Scientist: A histidine sits in a loop of our target, a MobV family relaxase from Psychrobacter, beside a strand and a helix bearing hydrophobic side chains. A 63-residue minibinder lies across them.

The target sequence is: MNYAILRTAKLKTMGNIGGSLARNYRTIETPNADPNRTPKNHHTVATSEAVKKAIQDRLPEKRRSDAVLCIEYLITASPEWEGWGTSKEADFFKRASLWLVDKHGEENIAGMSIHRDISTPHLVAYVVPIDQKGKLNCKSFLGGRVKLNQMQTDFANTVADLGLTRGKEGSKAKHTSIKEYYHDINHARDFSITAVAPKPEMFESKARYGEKVTAAVIEQI

The starting binder is: MKKFKDYSDEEIKELKEQLSKLFPKYFKNKGSKKINEILKFLLMIGLEFGEMTIDEVEKILKQ

Predicted complex (target, then binder):
């Protein structure tokens, strides 16, 4: 059974944001990343400094000292997923990106990155949690077990036809933080990766995908 | 049409450069900066997996 994996971290200081962005943009040493493959990474915003500025510019000047300033999303799938290295990977990351835009609005997404320089590719996003009332309100998105479970189900449904399911409570629930996820990945790299068996492919046409992207952009104007 | 794993690092760099030249040409003064960043990101994913050619991207951007 292959799982869609969605994890969140709550970043409460600009220092925490800076540290996360340094890792994201490989401006500090990242032992699990292959520097020869880092040019294959993609970013919506060219530099970590520009993402940090976008977060600062979106944040209200007056806020609680303990407010969550930014949500860091990590989105990936089981390492054994047959979709890796195929068009299903492209569909997965496109759907994940559009899911975040739908959930938060594009103006709240300070940056997105796809990392392909690590053994299992993943999408990382930095979101300022401003709600529909214009308030900095992380709780409206991530507050409590019910909302977190609903979010996991909603995302998994978005990618279900790619051969992915929502993770079970016992196995995937322990990966609720991005720090725990990276810790588990580092230990898992001490073990060999199982080869993925060939499977029938289903794929969206190029013309149809291009039309969806164009329509989404036009609708946002 | 090439798949992503068949592209060299230089080919990926060239695709990024070509897209960066095309996008301002056709999308200046349209949409917000954030929409444009996300659209370029999504189009690059399509290019890398051989779902689209740079000429097909140009056609979409001209619309």
């Amino acid at each position: 059974m292959n799982y869609a994996i969605l994890r969140t971290a709550k970043l409460k200081t600009m220092g925490n944001i800076g540290g996360s962005l340094a890792r994201n943009y490989r401006t500090i040493e990242t032992p699990n990343a292959d520097p020869n493959r880092t040019p294959k990474n993609h970013h919506t915003v060219a530099t970590s400094e520009a993402v940090k500025k976008a977060i600062q510019d979106r944040l209200p000047e007056k806020r609680r000292s303990d407010a969550v300033l930014c949500i860091e999303y990590l989105i990936t799938a089981s390492p054994e997923w047959e979709g890796w290295g195929t068009s299903k990977e492209a569909d997965f990351f496109k759907r994940a990106s559009l899911w975040l835009v739908d959930k938060h609005g594009e103006e709240n997404i300070a940056g997105m990155s796809i990392h392909r320089d690590i053994s299992t590719p993943h999408l990382v996003a930095y979101v300022v949690p401003i709600d529909q009332k214009g308030k900095l309100n992380c709780k409206s998105f991530l507050g409590g077990r019910v909302k977190l479970n609903q979010m996991q189900t909603d995302f998994a449904n978005t990618v279900a036809d790619l051969g992915l399911t929502r993770g079970k409570e016992g196995s995937k629930a322990k990966h609720t933080s991005i720090k725990e996820y990276y810790h588990d990945i580092n230990h898992a790299r001490d073990f060999s990766i199982t080869a993925v068996a060939p499977k029938p492919e289903m794929f969206e046409s190029k013309a149809r995908y291009g039309e969806k992207v164009t329509a989404a952009v036009i609708e946002q104007i | 049409m090439k798949k992503f794993k068949d592209y060299s690092d230089e080919e990926i760099k060239e695709l990024k450069e070509q897209l960066s030249k095309l996008f301002p040409k056709y999308f200046k003064n349209k949409g917000s900066k954030k929409i444009n960043e996300i659209l370029k990101f999504l189009l690059m994913i399509g290019l890398e997996f051989g779902e689209m050619t740079i000429d097909e991207v140009e056609k979409i951007l001209k619309q």

What kind of evidence do we have?

Colleague: All structures and binding outcomes here are computed, with nothing measured experimentally.

Scientist: The first step makes the binder substitutions F41Q, I45L and F49Y, all in its second helix. Phe41 lies against the target's His42, Met112 and Ile114, Ile45 against Ala90, Lys94 and Ile114, and Phe49 against Glu89 and Arg116. What happens?

Colleague: Predicted affinity is far lower, and the binder cannot be placed reliably. Glutamine probably suits that hydrophobic patch poorly, though the three effects cannot be separated.

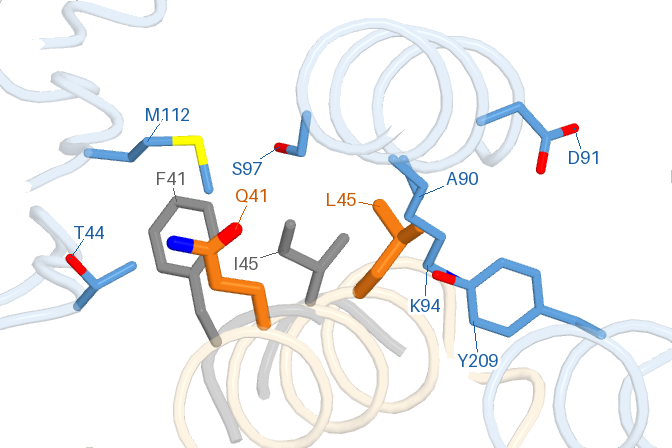
F41Q and I45L are overlaid on the earlier pose near target Thr44, Lys94 and Met112, with old side chains gray, new ones orange and target residues blue. Dashes in these pictures mark polar contacts in a single prediction; a bond that most other predictions lack is treated as absent in the text.

Scientist: Next come E37Q, E48T and I60F. The binder's Glu48 hydrogen-bonds to target His42, while Glu37 grazes target Thr44 and Val45, and Ile60 grazes Thr214.

Colleague: These are predicted to weaken binding greatly, leaving the pose uncertain. Threonine may be too short to reach the histidine.

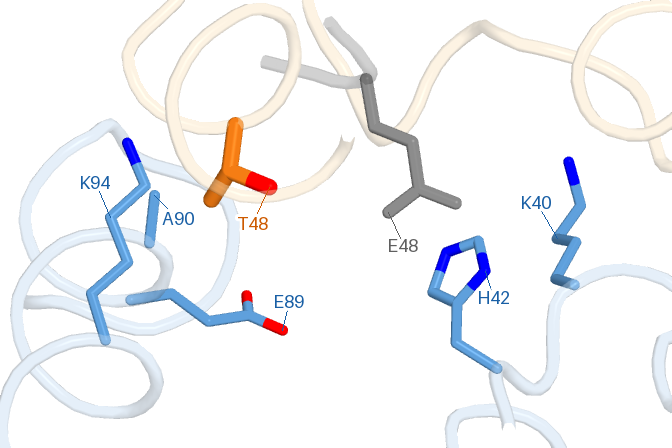
E48T is overlaid on the earlier pose near target Lys40 and His42.

Scientist: What about E48D with E51N? Besides that histidine bond, this involves the salt bridge from the binder's loop residue Glu51 to target Lys94.

Colleague: The variant is expected to be a weaker binder, with no dependable pose. Aspartate keeps the charge but has less reach, and asparagine cannot form a salt bridge. Either could matter.

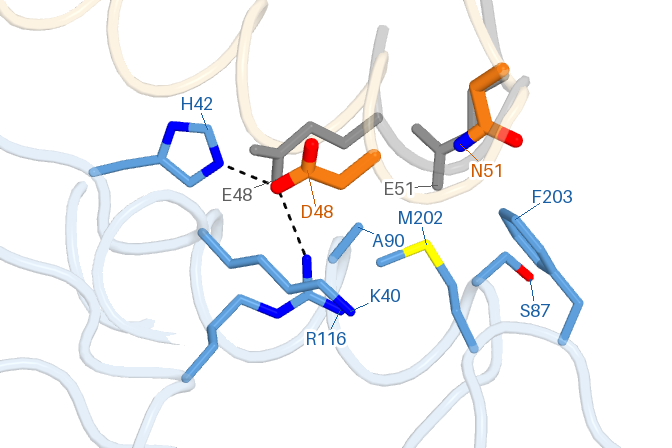
E48D and E51N are shown with target His42, Ser87 and Arg116.

Scientist: And Y7W with K34Y? The binder's Tyr7 has no stable partner, while Lys34 rests against target Glu106 and Glu107 and bonds to the backbone of Ile109 and Ala110.

Colleague: Predicted affinity falls sharply, and no trustworthy pose emerges. Lysine's positive charge plausibly suits those acids and backbone carbonyls better than tyrosine, though the tryptophan may contribute.

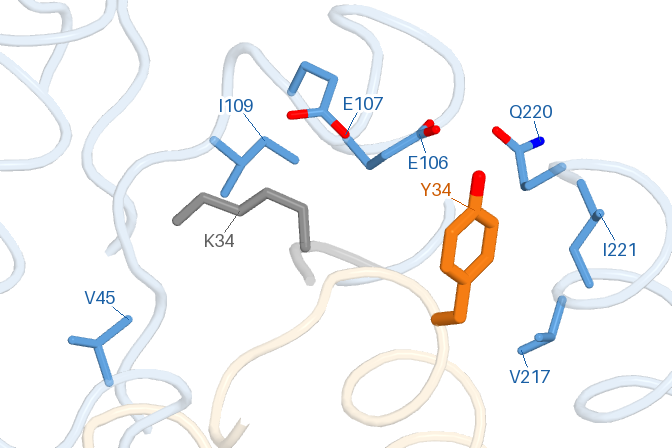
K34Y is overlaid on the earlier pose near target Glu106, Glu107 and Ile109.

Scientist: Now F4P, E48T and E51Q. The binder's Phe4 leans on target Arg116, and the glutamates engage target His42 and Lys94.

Colleague: Together they are predicted to diminish binding severely, and placement is again unclear. Removing both acids may cost their polar links, but the proline confounds that reading.

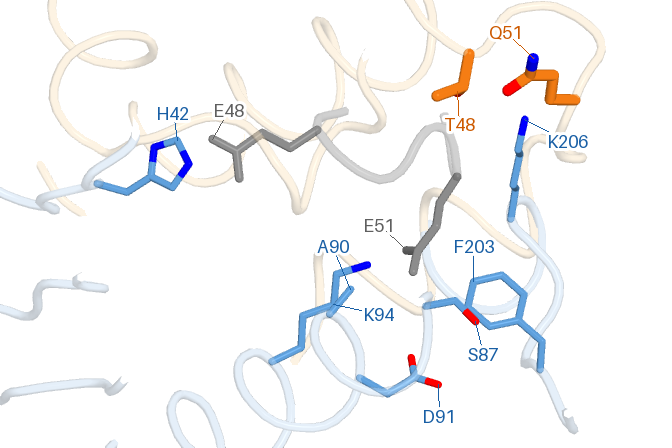
E51Q and E48T are overlaid on the earlier pose near target His42 and Lys94.

Scientist: How do Y7F, I35R and I60F fare? In the binder, Tyr7 lacks a partner, Ile35 touches target Glu106, and Ile60, in the third helix, skims target Gly210 and Thr214.

Colleague: Predicted affinity is higher, making this the best design so far. In a shifted pose, Arg35 forms a salt bridge with target Glu106 and touches Gln220. Phe60 meets target Ile218, and Phe7's backbone bonds to target Lys40. Pairing the acid with a positive charge looks helpful, but no substitution is isolated.

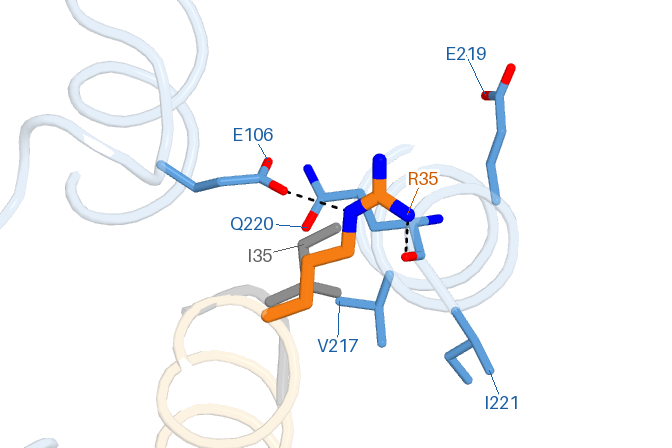
I35R is shown with target Glu106 and Gln220.

Scientist: On that design, consider S32N, G46D and F49S. The binder's Ser32 now brushes target Glu106, Gly46 has no lasting contact, and Phe49 covers target Glu89, Ala90 and Arg116.

Colleague: They are predicted to strengthen binding and are carried forward. The pose moves, with Asn32 bonding to target Glu107 and Asp46 taking over the salt bridge to target Lys94 from Glu51. Ser49 only skims target Ala90, while the binder's Phe4 reaches target Glu89, perhaps using the vacated space.

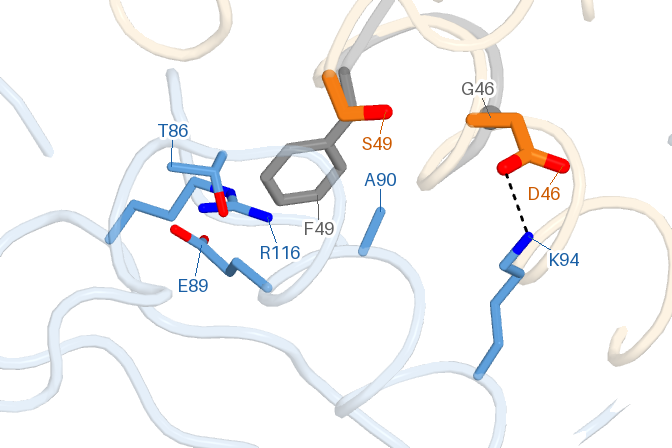
F49S and G46D are shown with target Glu89, Ala90, Lys94 and Arg116.

Scientist: Then D9N and E37Q? Asp9, in the binder's first helix, forms a salt bridge with target Lys40, and Glu37 lightly touches target Thr44 and Val45.

Colleague: This is expected to be a stronger binder and becomes the best design so far. Asn9 hydrogen-bonds to target Lys40 and the backbone of Asn36, and rests on Pro39. An amide can both donate and accept hydrogen bonds, which may suit this spot. Gln37's contacts are unchanged, though it may contribute, and the binder's Met1 gains target Lys88.

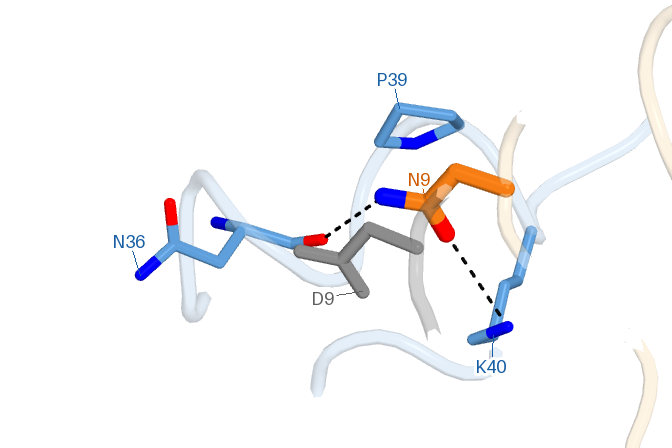
D9N is shown with target Asn36, Pro39 and Lys40.

Scientist: What of F4P with M44F? The binder's Phe4 now lies along target Gly85, Thr86, Glu89 and Ala90, with a backbone bond to Gly85. Its Met44 touches target His42.

Colleague: Predicted affinity is about the same, so neither is kept. Phe44 still meets the histidine. Pro4 retains target Gly85 and Thr86 but loses the backbone bond, which thus seems dispensable.

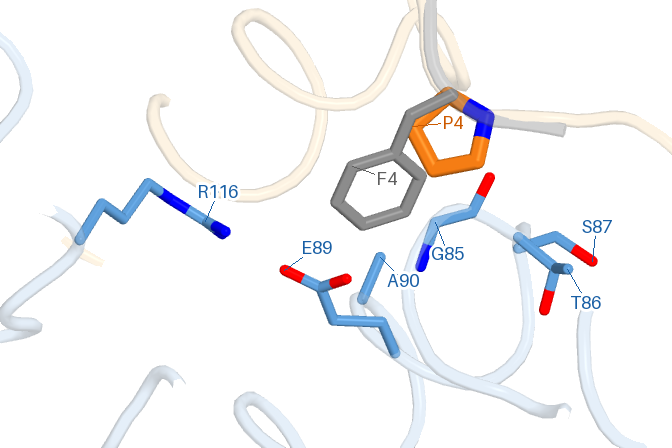
F4P is shown with target Gly85, Thr86, Glu89 and Ala90.

Scientist: Suppose F4P and M44F come with S49F, where the binder's serine just reaches target Ala90.

Colleague: That is predicted to weaken binding drastically. The pose shifts, and the binder's Met1, Lys2 and Pro4 lose their target contacts, while Phe49 only grazes target Ala90. Comparison with the previous step implicates S49F in this background, possibly through crowding.

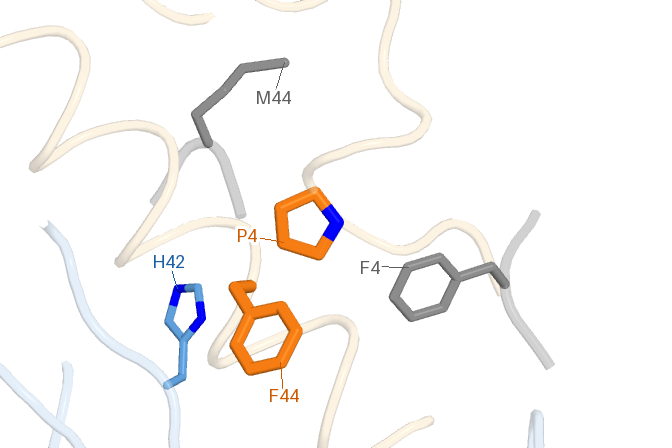
F4P and M44F are shown with target His42, the old binder overlaid on the new pose.

Scientist: And S49F with E51D? The binder's Ser49 is near target Ala90, and its Glu51 rests on target Ser87.

Colleague: Expect a much weaker binder. Phe49 regains target Glu89, Ala90 and Arg116, but the pose moves, and Asp51, Met1 and Lys2 lose their partners. The ring may compete with the binder's amino terminus for room, so its extra contacts need not help.

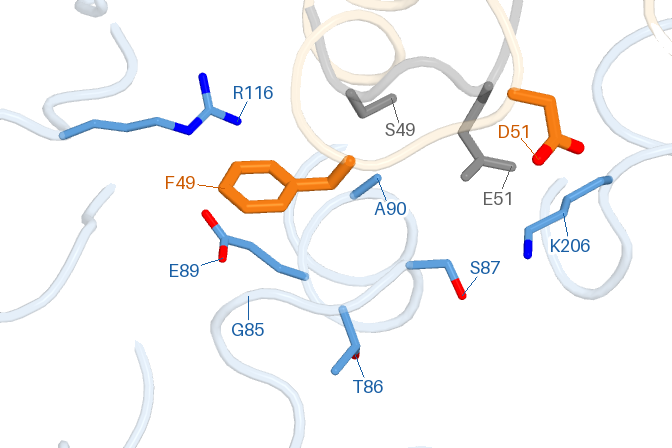
S49F and E51D are shown with target Ser87, Glu89, Ala90 and Arg116.

Scientist: Next are E48V and M52R. The binder's Glu48 now forms a salt bridge with target Arg116 as well as bonding to His42. Its Met52 has no regular partner.

Colleague: Predicted affinity is far lower, with no credible pose. Valine can make neither polar link. Every replacement of Glu48 has accompanied a predicted loss, suggesting that both length and charge matter, although none comes alone.

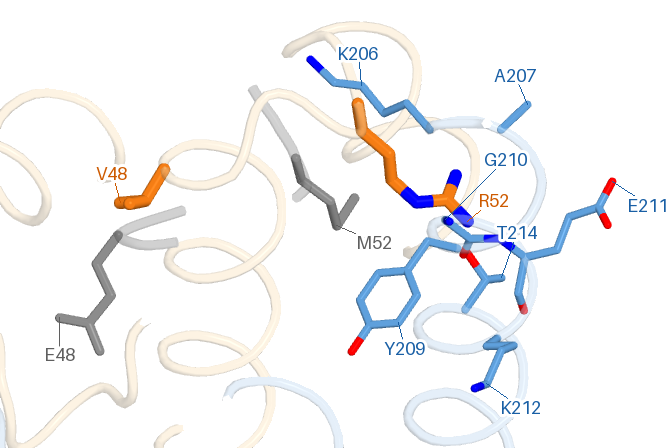
E48V and M52R are overlaid on the earlier pose near target Lys206, Tyr209 and Glu211.

Scientist: How about K3G and E51L? The binder's Lys3 brushes target Gly85 and Thr86, and Glu51 touches target Ser87.

Colleague: Predicted binding is essentially unchanged, and the best design so far stays. Leu51 still touches target Ser87, so charge seems optional here. Gly3 has no steady partner. As the pose shifts, Met1 and Lys2 detach while the binder's Ile12 gains target Lys40, so that detachment alone cannot explain the S49F results.

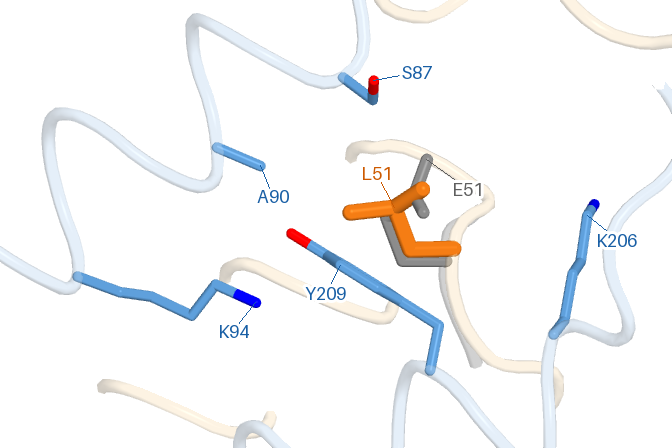
E51L is shown with target Ser87, Ala90 and Lys94.

Scientist: Now K5D, L39I and E51D. The binder's Lys5 has no fixed partner, Leu39 lies against target Val217 and Ile221, and Glu51 against target Ser87.

Colleague: Predicted affinity holds level, and these are not adopted. In an altered pose, Asp5 pairs with target Arg37 and Asp51 bonds to target Ser87, while Ile39, Met1 and Lys2 lose contact. Gains may offset losses. Tolerance of E51D here points further toward S49F in their earlier pairing.

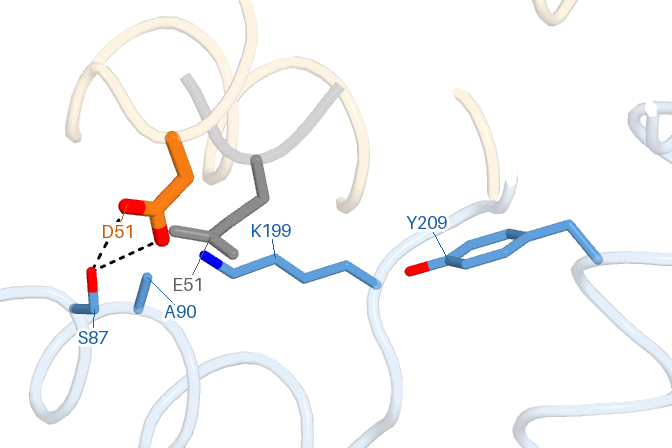
E51D is shown with target Ser87 and Ala90.

Scientist: And K3G with F4N? The binder's Lys3 skims target Gly85 and Thr86, and Phe4 spans Gly85, Thr86, Glu89 and Ala90.

Colleague: The variant is expected to bind about equally well and is not kept. The pose shifts, and Asn4 merely brushes target Gly85. Gly3 takes over Lys2's backbone bond to target Ser87, suggesting an adaptable terminus.

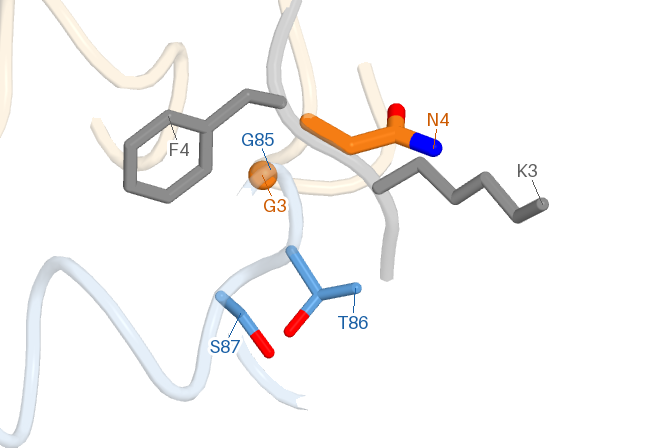
F4N and K3G are shown with target Gly85, Thr86 and Ser87, the old binder overlaid on the new pose.

Scientist: Which design is best overall?

Colleague: The one carrying Y7F, D9N, S32N, I35R, E37Q, G46D, F49S and I60F. Its predicted affinity is far higher than the starting binder's, and its interface is modelled with confidence.

Its sequence is: MKKFKDFSNEEIKELKEQLSKLFPKYFKNKGNKKRNQILKFLLMIDLESGEMTIDEVEKFLKQ

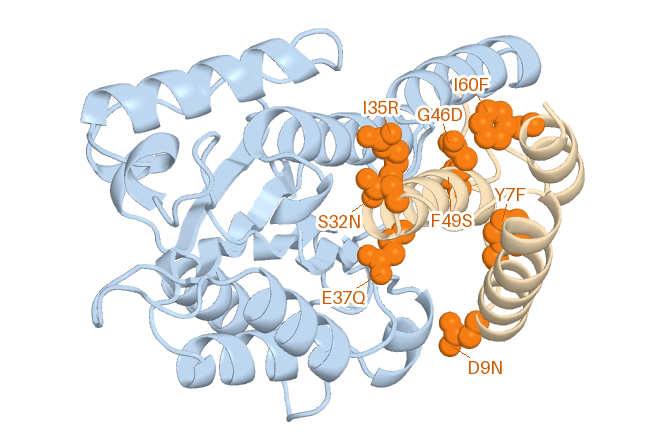
The final complex shows the target in pale blue, the binder in pale orange and side chains differing from the start as orange spheres.

Scientist: So what does this target want from a binder?

Colleague: The predictions favor a hydrophobic face on the binder's second helix, with Ile38, Phe41, Leu42 and Ile45 covering target Val101, Met112, Ile114 and Leu98. Around it they favor complementary charges: binder Lys34 and Arg35 by target Glu106, Asp46 at target Lys94, and a full-length Glu48 reaching target His42 and Arg116. Amides fit at binder positions 9 and 32, while 3, 4 and 51 appear tolerant. They disfavor a bulky ring at 49 in the final design, a shorter side chain at 48, a polar one at 41 and losing the charge at 34, though most of this is inferred from combined substitutions.